The target was YtoQ, an uncharacterized protein from Bacillus subtilis.

Target sequence: MEFIVYLAGEIHSNWREEIKEKTKSLKLPITFVGPMENHDRSDNIGEEIMGVQPNAVLKDDKASDINNFRTAVLMNKADFVIALFGEKYKQWNTAMDASYAIAKGKPLIIIRPESLHHPLKELSNKANITVETVNQAIKALSYLFETE

Starting nanobody, numbered sequentially along the chain: QVQLQESGGGLVQAGGSLRLSCTTSGFTSSIAILSWFRQAPGEEREFVGAIIVVVGLTYYADSVKGRFTISRDNAKNTFYLQMNSLKTEDTAVYYCAARTDYFSSNLERESSYYWGQGTQVTVSS

The two are predicted to dock like this:
């Protein structure tokens, strides 16, 4: 049986590639989905579909509508969610994605550095698992499929 | 019909405290995010802070961090902005705003919200 997992988090590092490669190496039955990682593609998709917009605000609004539809479809298909928080960026979208998972009763793994223990305490209290590294999340995924 | 109503504004001395309230009604879906914004004369409207309602996680603009607190009345559809250590620079019309969508591109995008009419806060020296 193939599980669908939504990867929420920043898109500027290779953490998604790392988790995909390691789970494939372990032969875990997981397909990953997530946001559009190409910023130019996601920023311009509104104009590509709906035509050139008269100003930056409307361009952003149309792109947001399409990206929000995409995220809603993919997160609703997911069996569970992994949300990664970095140290240096405001992470509104990651927190909102994780909160949507909680609101919909999807199992949730949070990956966050120790420095964010306190500011993410309320979110972690409602998540199923909080870990500090991608490798720790992969160990939890490996255990999920352990049959012995 | 969606309505947001702010109350609790007024005149307060620098260093003082004030609590704003926002009552919400007419939403057909659960509120995902409740935010506070403010606008000083001649300035653009600026984000003050937000609460993600289902988890209670809060975010604040740097200019108010440590001084302002957003909270919710568990038994009511009322949200609060507690403002402590007020400065003359905090003088503005304060707006509450709510949205039901989790997926808008950021918490500061005004077009994602339903808006209240605002309440005046004046901080005197």
């Amino acid at each position: 049986m193939e599980f669908i997992v939504y990867l929420a988090g920043e898109i500027h590092s290779n953490w998604r590639e790392e988790i995909k490669e390691k789970t494939k190496s372990l032969k875990l039955p997981i397909t990953f989905v997530g946001p559009m990682e190409n910023h130019d593609r996601s920023d311009n998709i509104g104009e590509e579909i709906m035509g050139v917009q008269p100003n930056a605000v409307l361009k952003d609004d149309k792109a947001s509508d399409i990206n929000n539809f995409r995220t809603a479809v993919l997160m609703n298909k997911a069996d569970f969610v992994i949300a990664l928080f970095g140290e240096k960026y405001k992470q509104w979208n990651t927190a909102m994605d994780a909160s949507y998972a909680i609101a919909k009763g999807k199992p949730l793994i949070i990956i966050r550095p120790e420095s964010l223990h306190h500011p993410l305490k309320e979110l972690s209290n409602k998540a199923n698992i909080t870990v500090e590294t991608v490798n720790q999340a992969i160990k939890a995924l490996s255990y999920l499929f352990e049959t012995e | 019909q969606v309505q947001l109503q702010e109350s609790g504004g007024g005149l307060v001395q620098a260093g003082g405290s004030l609590r704003l309230s926002c009552t919400t009604s007419g939403f057909t879906s659960s509120i995902a995010i409740l935010s506070w914004f403010r606008q000083a004369p001649g300035e653009e409207r600026e984000f003050v802070g937000a609460i993600i309602v289902v988890v209670g996680l809060t975010y604040y603009a740097d200019s108010v961090k440590g001084r302002f607190t957003i909270s919710r009345d568990n038994a009511k559809n009322t949200f609060y902005l507690q403002m402590n250590s007020l400065k003359t620079e905090d003088t503005a019309v304060y707006y509450c705003a709510a949205r039901t969508d989790y997926f808008s591109s950021n918490l500061e995008r005004e077009s994602s919200y339903y808006w209240g009419q605002g309440t005046q806060v004046t901080v005197s020296s």

Every structure and binding outcome described here came from computation, not from experiment.

Trial 1 combined V54M, D101N and L107I, and was expected to leave affinity about unchanged. The longer M54 added contacts with target I102 and K126, including a backbone hydrogen bond to the latter, while I107 kept target W92 but lost M96. Gains and losses may have cancelled, and the starting nanobody remained the parent sequence.

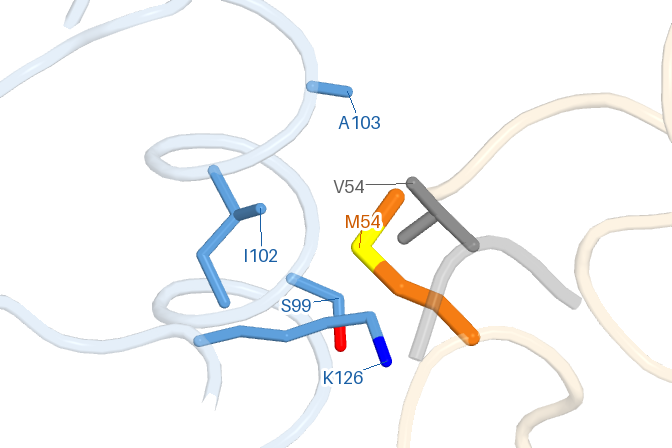
V54M beside target S99, I102, A103 and K126, with the old side chain gray, the new one orange and target residues blue. Throughout, dashed lines are the polar contacts of just the one model drawn; the text follows the consensus of the predictions, so the two can differ.

Trial 2 paired F103Y with E108P in the CDR3 loop. The pair was expected to enhance affinity and entered the parent sequence. Y103 kept the phenylalanine's contacts with target N68, T71, A72 and Y100, though not M75, and binder S105 gained a hydrogen bond to target N68. Position 108 made no lasting contact either way, but proline restricts the backbone and may have steadied the loop.

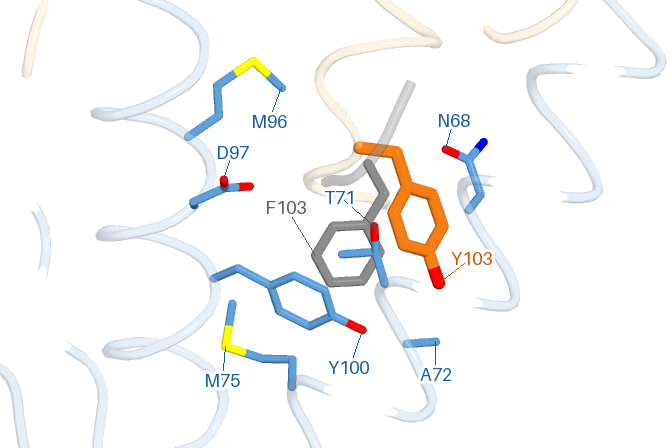
F103Y among target N68, T71, A72, M75 and Y100.

In trial 3, I33V, V54S and Y103F were together expected to reduce affinity sharply. The small, polar S54 only grazed target S99, where valine had packed, and F103 lacked the tyrosine's contact with target T71. V33 kept target M96 and added W92. Thinner packing was a plausible cause, but no single substitution could be blamed.

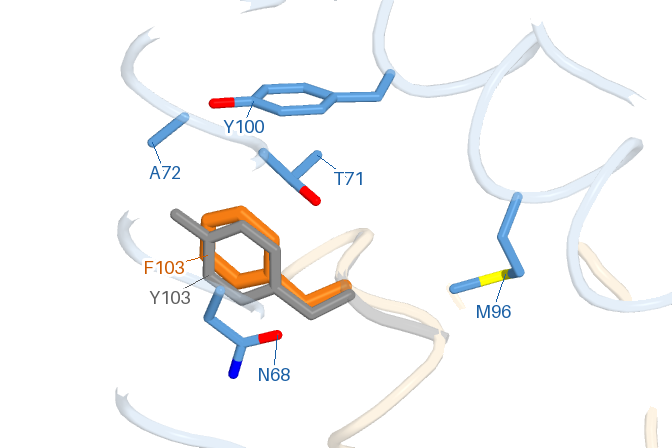
Y103F with target N68, T71, A72 and Y100.

Trial 4 introduced I52M, Y102W and Y103L, and predicted affinity fell steeply. In the parent sequence, I52 lay against target W92, A95 and M96, and both tyrosines met target Y100. The variant could not be placed reliably, so its contacts were unknown. Reshaping three central side chains at once may have spoiled the fit.

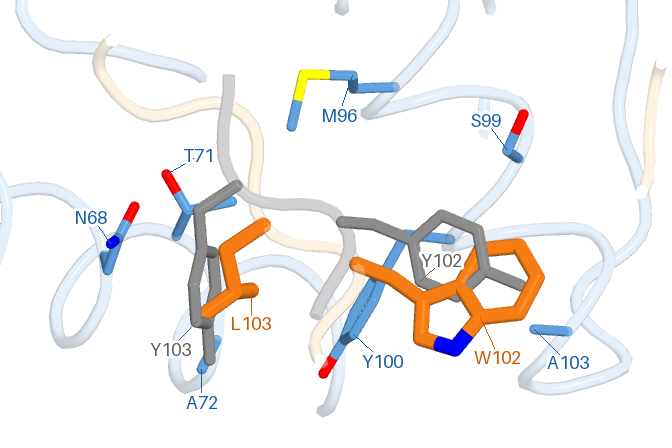
Y103L and Y102W near target N68, T71, A72, S99, Y100 and A103.

E110L, in trial 5, made little difference to expected affinity and was not kept. Neither glutamate nor leucine held a steady contact, so the added hydrophobic surface apparently had nothing on the target to cover.

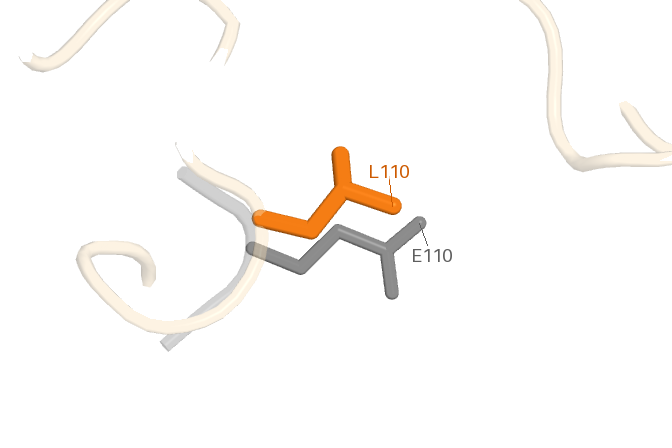
E110L, with no target residue close enough to draw.

Trial 6 tested A50I in CDR2, and expected affinity stayed level. Isoleucine touched target W92 just as alanine had. Binder F47 gained contact with that tryptophan while binder I52 lost it, suggesting that packing was merely redistributed. The parent sequence kept alanine.

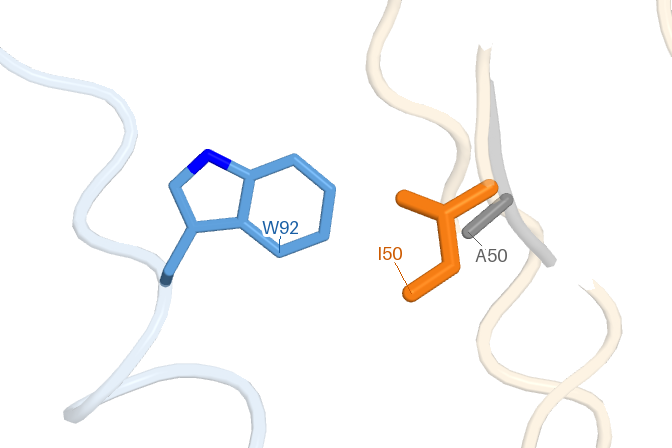
A50I next to target W92.

Trial 7, V54S with R109D, was expected to reduce affinity greatly. R109 had formed salt bridges with target D61 and D65 and a hydrogen bond to the D61 backbone, while V54 had rested on target S99. No dependable binding arrangement emerged for the variant. An aspartate facing two others would probably be repelled, although the serine could also have contributed.

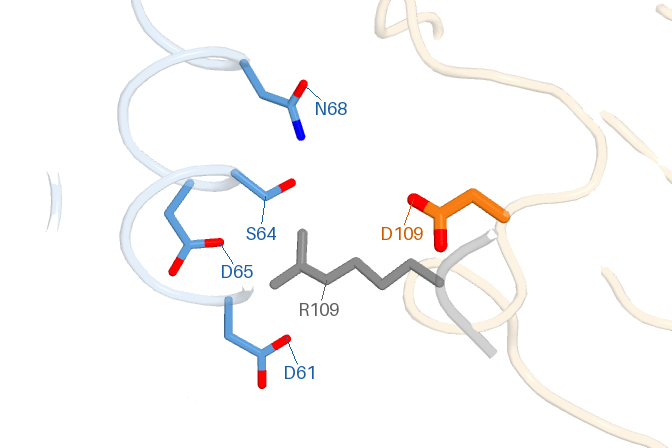
R109D with target D61, S64, D65 and N68.

Trial 8 made the single substitution V54I, which was expected to enhance affinity slightly and was carried forward. Where valine had touched target S99, isoleucine reached target I102 and K126. Its extra carbon may have suited the nonpolar surface offered by an isoleucine and the long stem of a lysine.

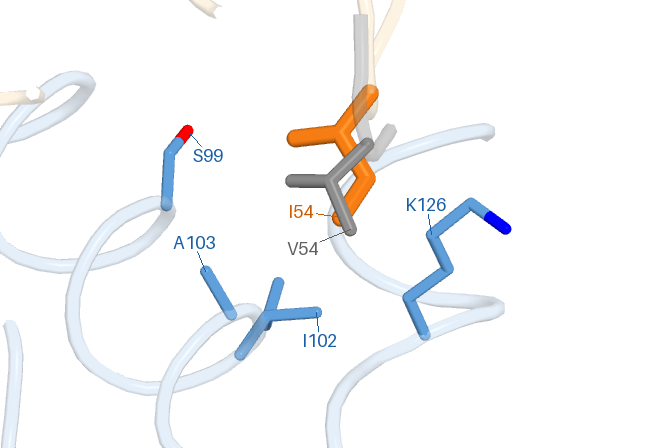
V54I beside target S99, I102, A103 and K126.

D101N alone, in trial 9, was expected to reduce affinity. The aspartate had no stable target contact, and the asparagine only brushed target M96. Further along the loop, binder S105 lost its packing and backbone hydrogen bond with target S64, so D101 may have helped indirectly by shaping CDR3.

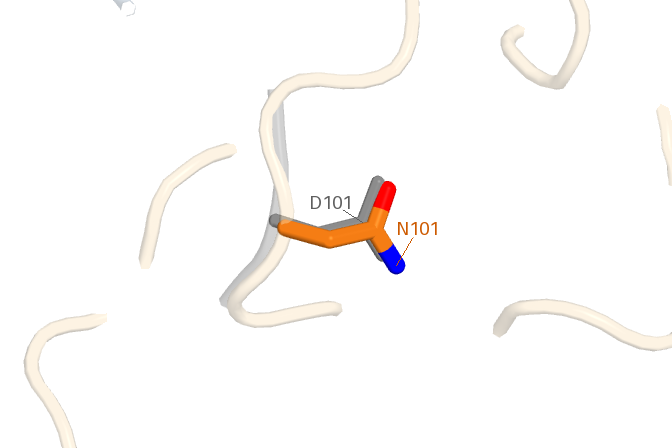
D101N, with no target residue within drawing range.

Trial 10 brought L107P and E110Q, for a slight drop in predicted affinity. L107 had leaned on target W92, whereas proline sat against target D43, D60 and A63, and Q110 hydrogen bonded to that same D60. These new contacts seemingly did not repay the loss of leucine against tryptophan and of binder S105's hold on target S64.

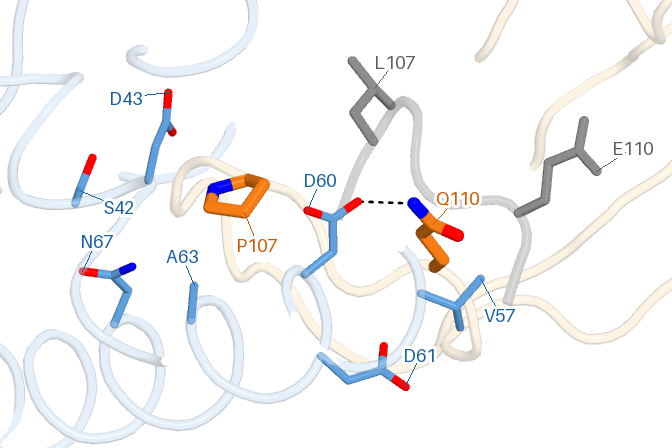
L107P and E110Q near target D43, D60 and A63, with the old binder laid onto the new pose.

With L57M and Y103F in trial 11, expected affinity hardly moved, and the parent sequence stood. M57 traded target L120 for K90, A95 and L123. F103 lost the tyrosine's hydrogen bond to target Y100 but kept the ring's packing. Either the hydroxyl mattered little or the methionine offset its loss.

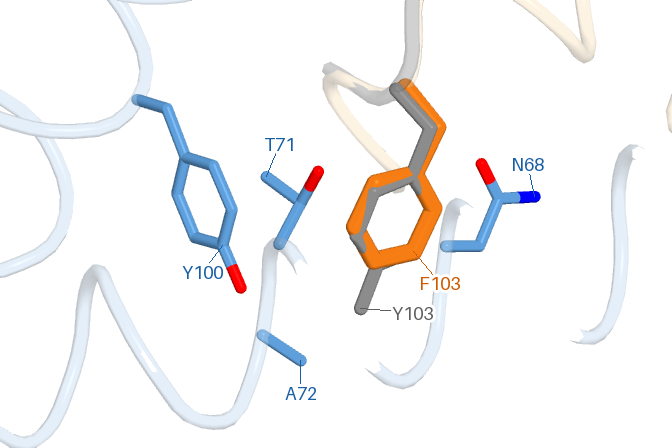
Y103F against target N68, T71, A72 and Y100.

Trial 12 shortened a CDR1 side chain through I33V, with no real change in expected affinity. Valine met target M96 as isoleucine had, and it was not adopted. Its neutrality here suggested that it had not been the main problem in trial 3.

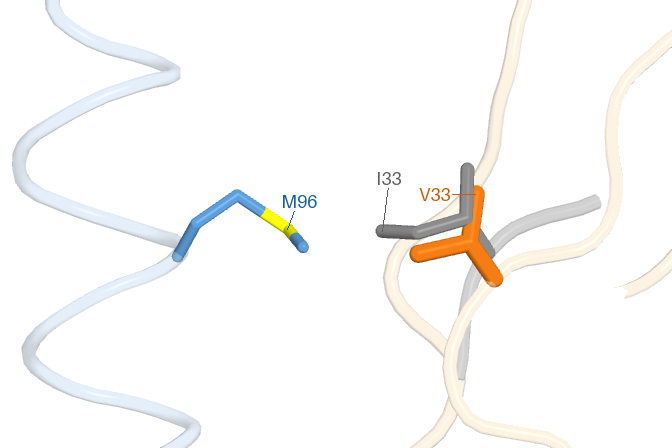
I33V next to target M96.

Trial 13 combined L57M, D101N and L107P, and was expected to reduce affinity. M57 kept target L120 and added A95, but P107 gave up target W92 and only skimmed S64. Binder Y103 also slipped off target T71 and A72. A disturbed CDR3 would fit both this result and those of trials 9 and 10.

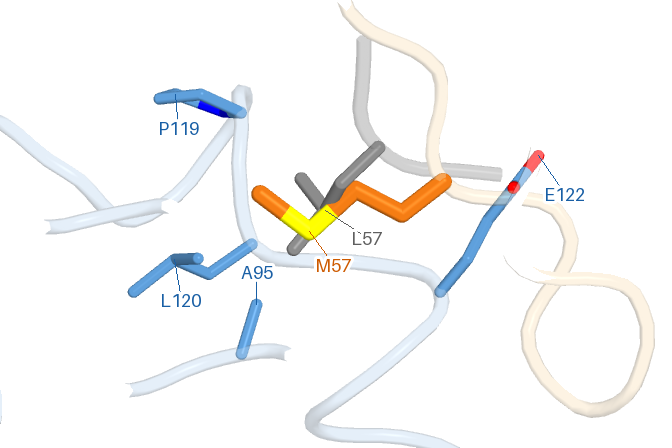
L57M with target A95, P119, L120 and E122.

Y59H and R99Y came together in trial 14, and the expected reduction in affinity was large. H59 still touched target W92, and binder position 99 lost only a glancing contact with target M96, so the direct contacts explained little. Elsewhere, binder L57, Y102 and Y103 lost target L120, S99 and T71 respectively, hinting at a wider shift.

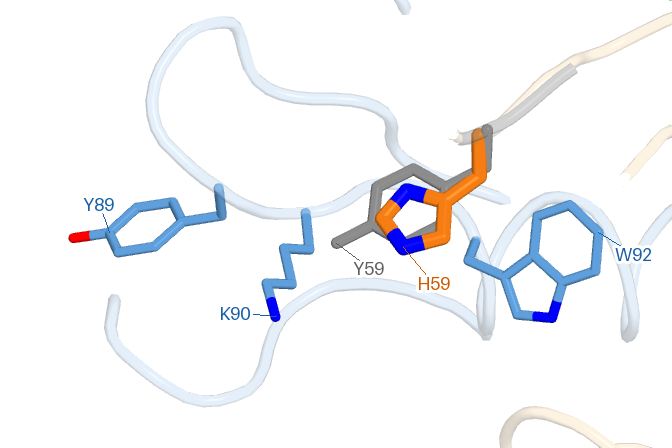
Y59H near target Y89, K90 and W92.

Trial 15 introduced S29D, L57M and S112K. The set was expected to enhance affinity, and all three joined the parent sequence. The flexible M57 spanned target A95, L120 and L123, where leucine had met only L120. K112 lightly touched target D65, placing a positive charge by an acidic patch, while position 29 stayed out of steady contact. Packing and charge may both have helped, but neither was tested alone.

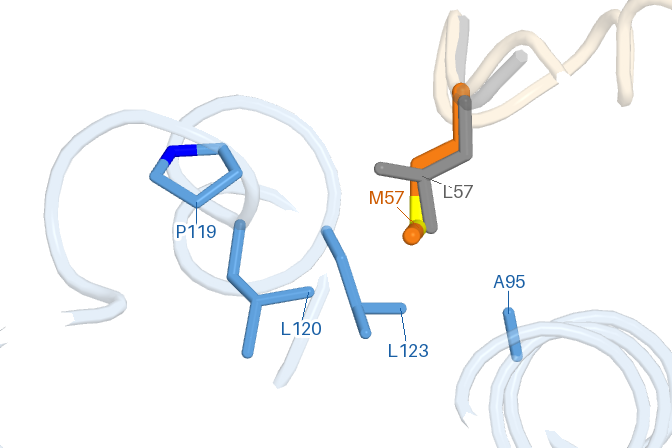
L57M among target A95, P119, L120 and L123.

In trial 16, the reversion P108E was expected to reduce affinity. Glutamate made only a faint contact with target W92, while binder Y103 lost its packing on target T71 and Y100. This single change showed that the proline counted despite having no steady contact itself, probably by holding CDR3 in shape.

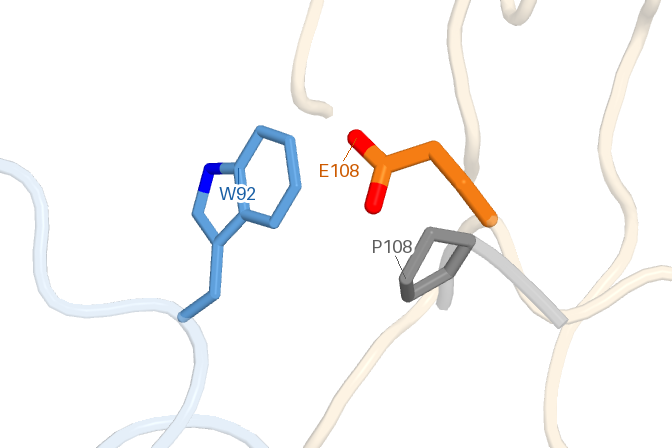
P108E near target W92.

Trial 17 tried A50L, which left predicted affinity much the same and was set aside. Leucine kept target W92 and added M96, but binder M57 lost target L120. As in trial 6, extra bulk here seemed to rearrange contacts without a net benefit.

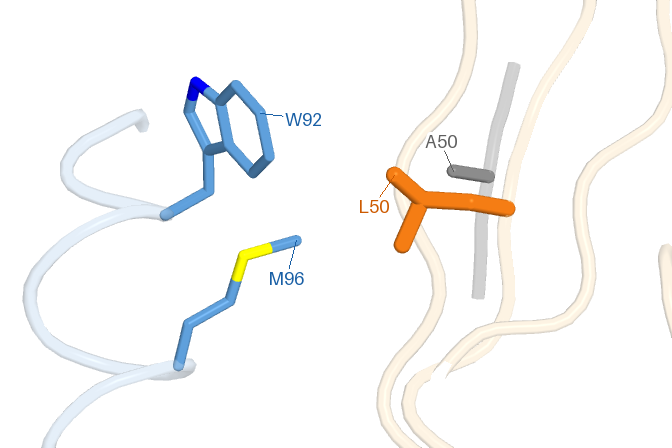
A50L with target W92 and M96.

Trial 18 made M57I, S105Y and R109N, with expected affinity essentially unchanged, and none was kept. I57 lost target L120, while Y105 spread over target S42, A63, S64 and N67 and hydrogen bonded to D43 in place of N68. N109 gave up the salt bridges to target D61 and D65, but binder K112 took over both. That handover may explain why replacing the arginine was tolerated here, unlike in trial 7, which lacked the lysine and added a negative charge.

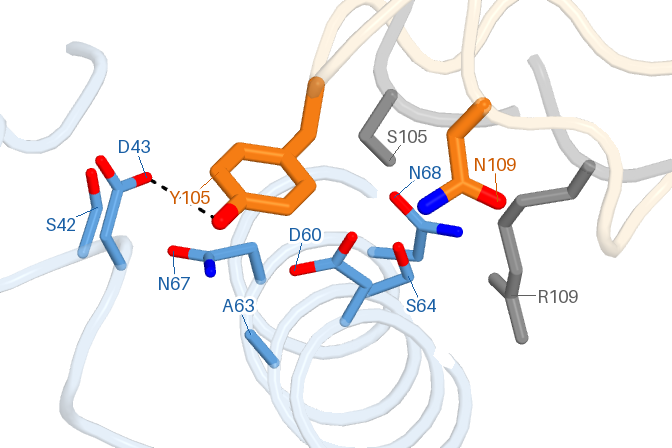
S105Y and R109N among target S42, D43, D60, A63, S64, N67 and N68.

The best design overall came from trial 15. It carried S29D, V54I, L57M, F103Y, E108P and S112K, had a confidently modelled interface, and was expected to have far higher affinity than the starting nanobody.

Final sequence: QVQLQESGGGLVQAGGSLRLSCTTSGFTDSIAILSWFRQAPGEEREFVGAIIVIVGMTYYADSVKGRFTISRDNAKNTFYLQMNSLKTEDTAVYYCAARTDYYSSNLPRESKYYWGQGTQVTVSS

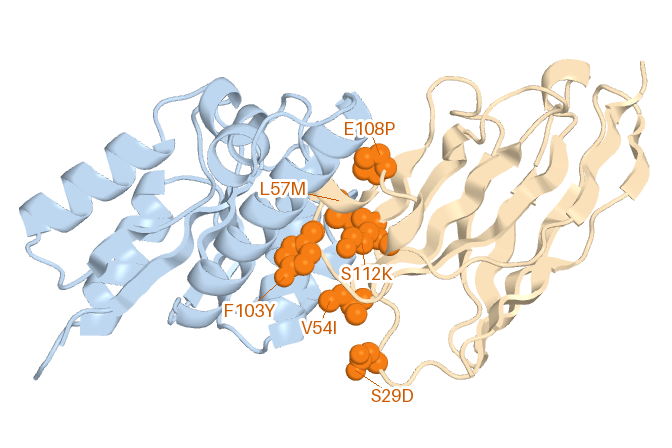
The whole final complex, with the target pale blue, the binder pale orange and side chains that differ from the start as orange spheres.

Against YtoQ, the predictions favored a hydrophobic CDR2: I52 on target A95 and M96, I54 on target S99, I102 and A103, and M57 on target A95, L120 and L123. They favored keeping binder Y59 and L107 on target W92, and aromatic rings at binder positions 102 and 103 around target Y100, with tyrosine at 102 and tyrosine or perhaps phenylalanine at 103. Target D61 and D65 were best met by a positive side chain, from R109 or possibly K112. Binder D101 and P108 were worth keeping even without steady contacts, probably for the shape of CDR3.

Larger side chains at binder position 50 and leucine at 110 brought no predicted gain. The predictions went against D101N and P108E individually, and against combinations that put serine at 54, proline at 107 or aspartate at 109, paired Y59H with R99Y, or reshaped positions 52, 102 and 103 together.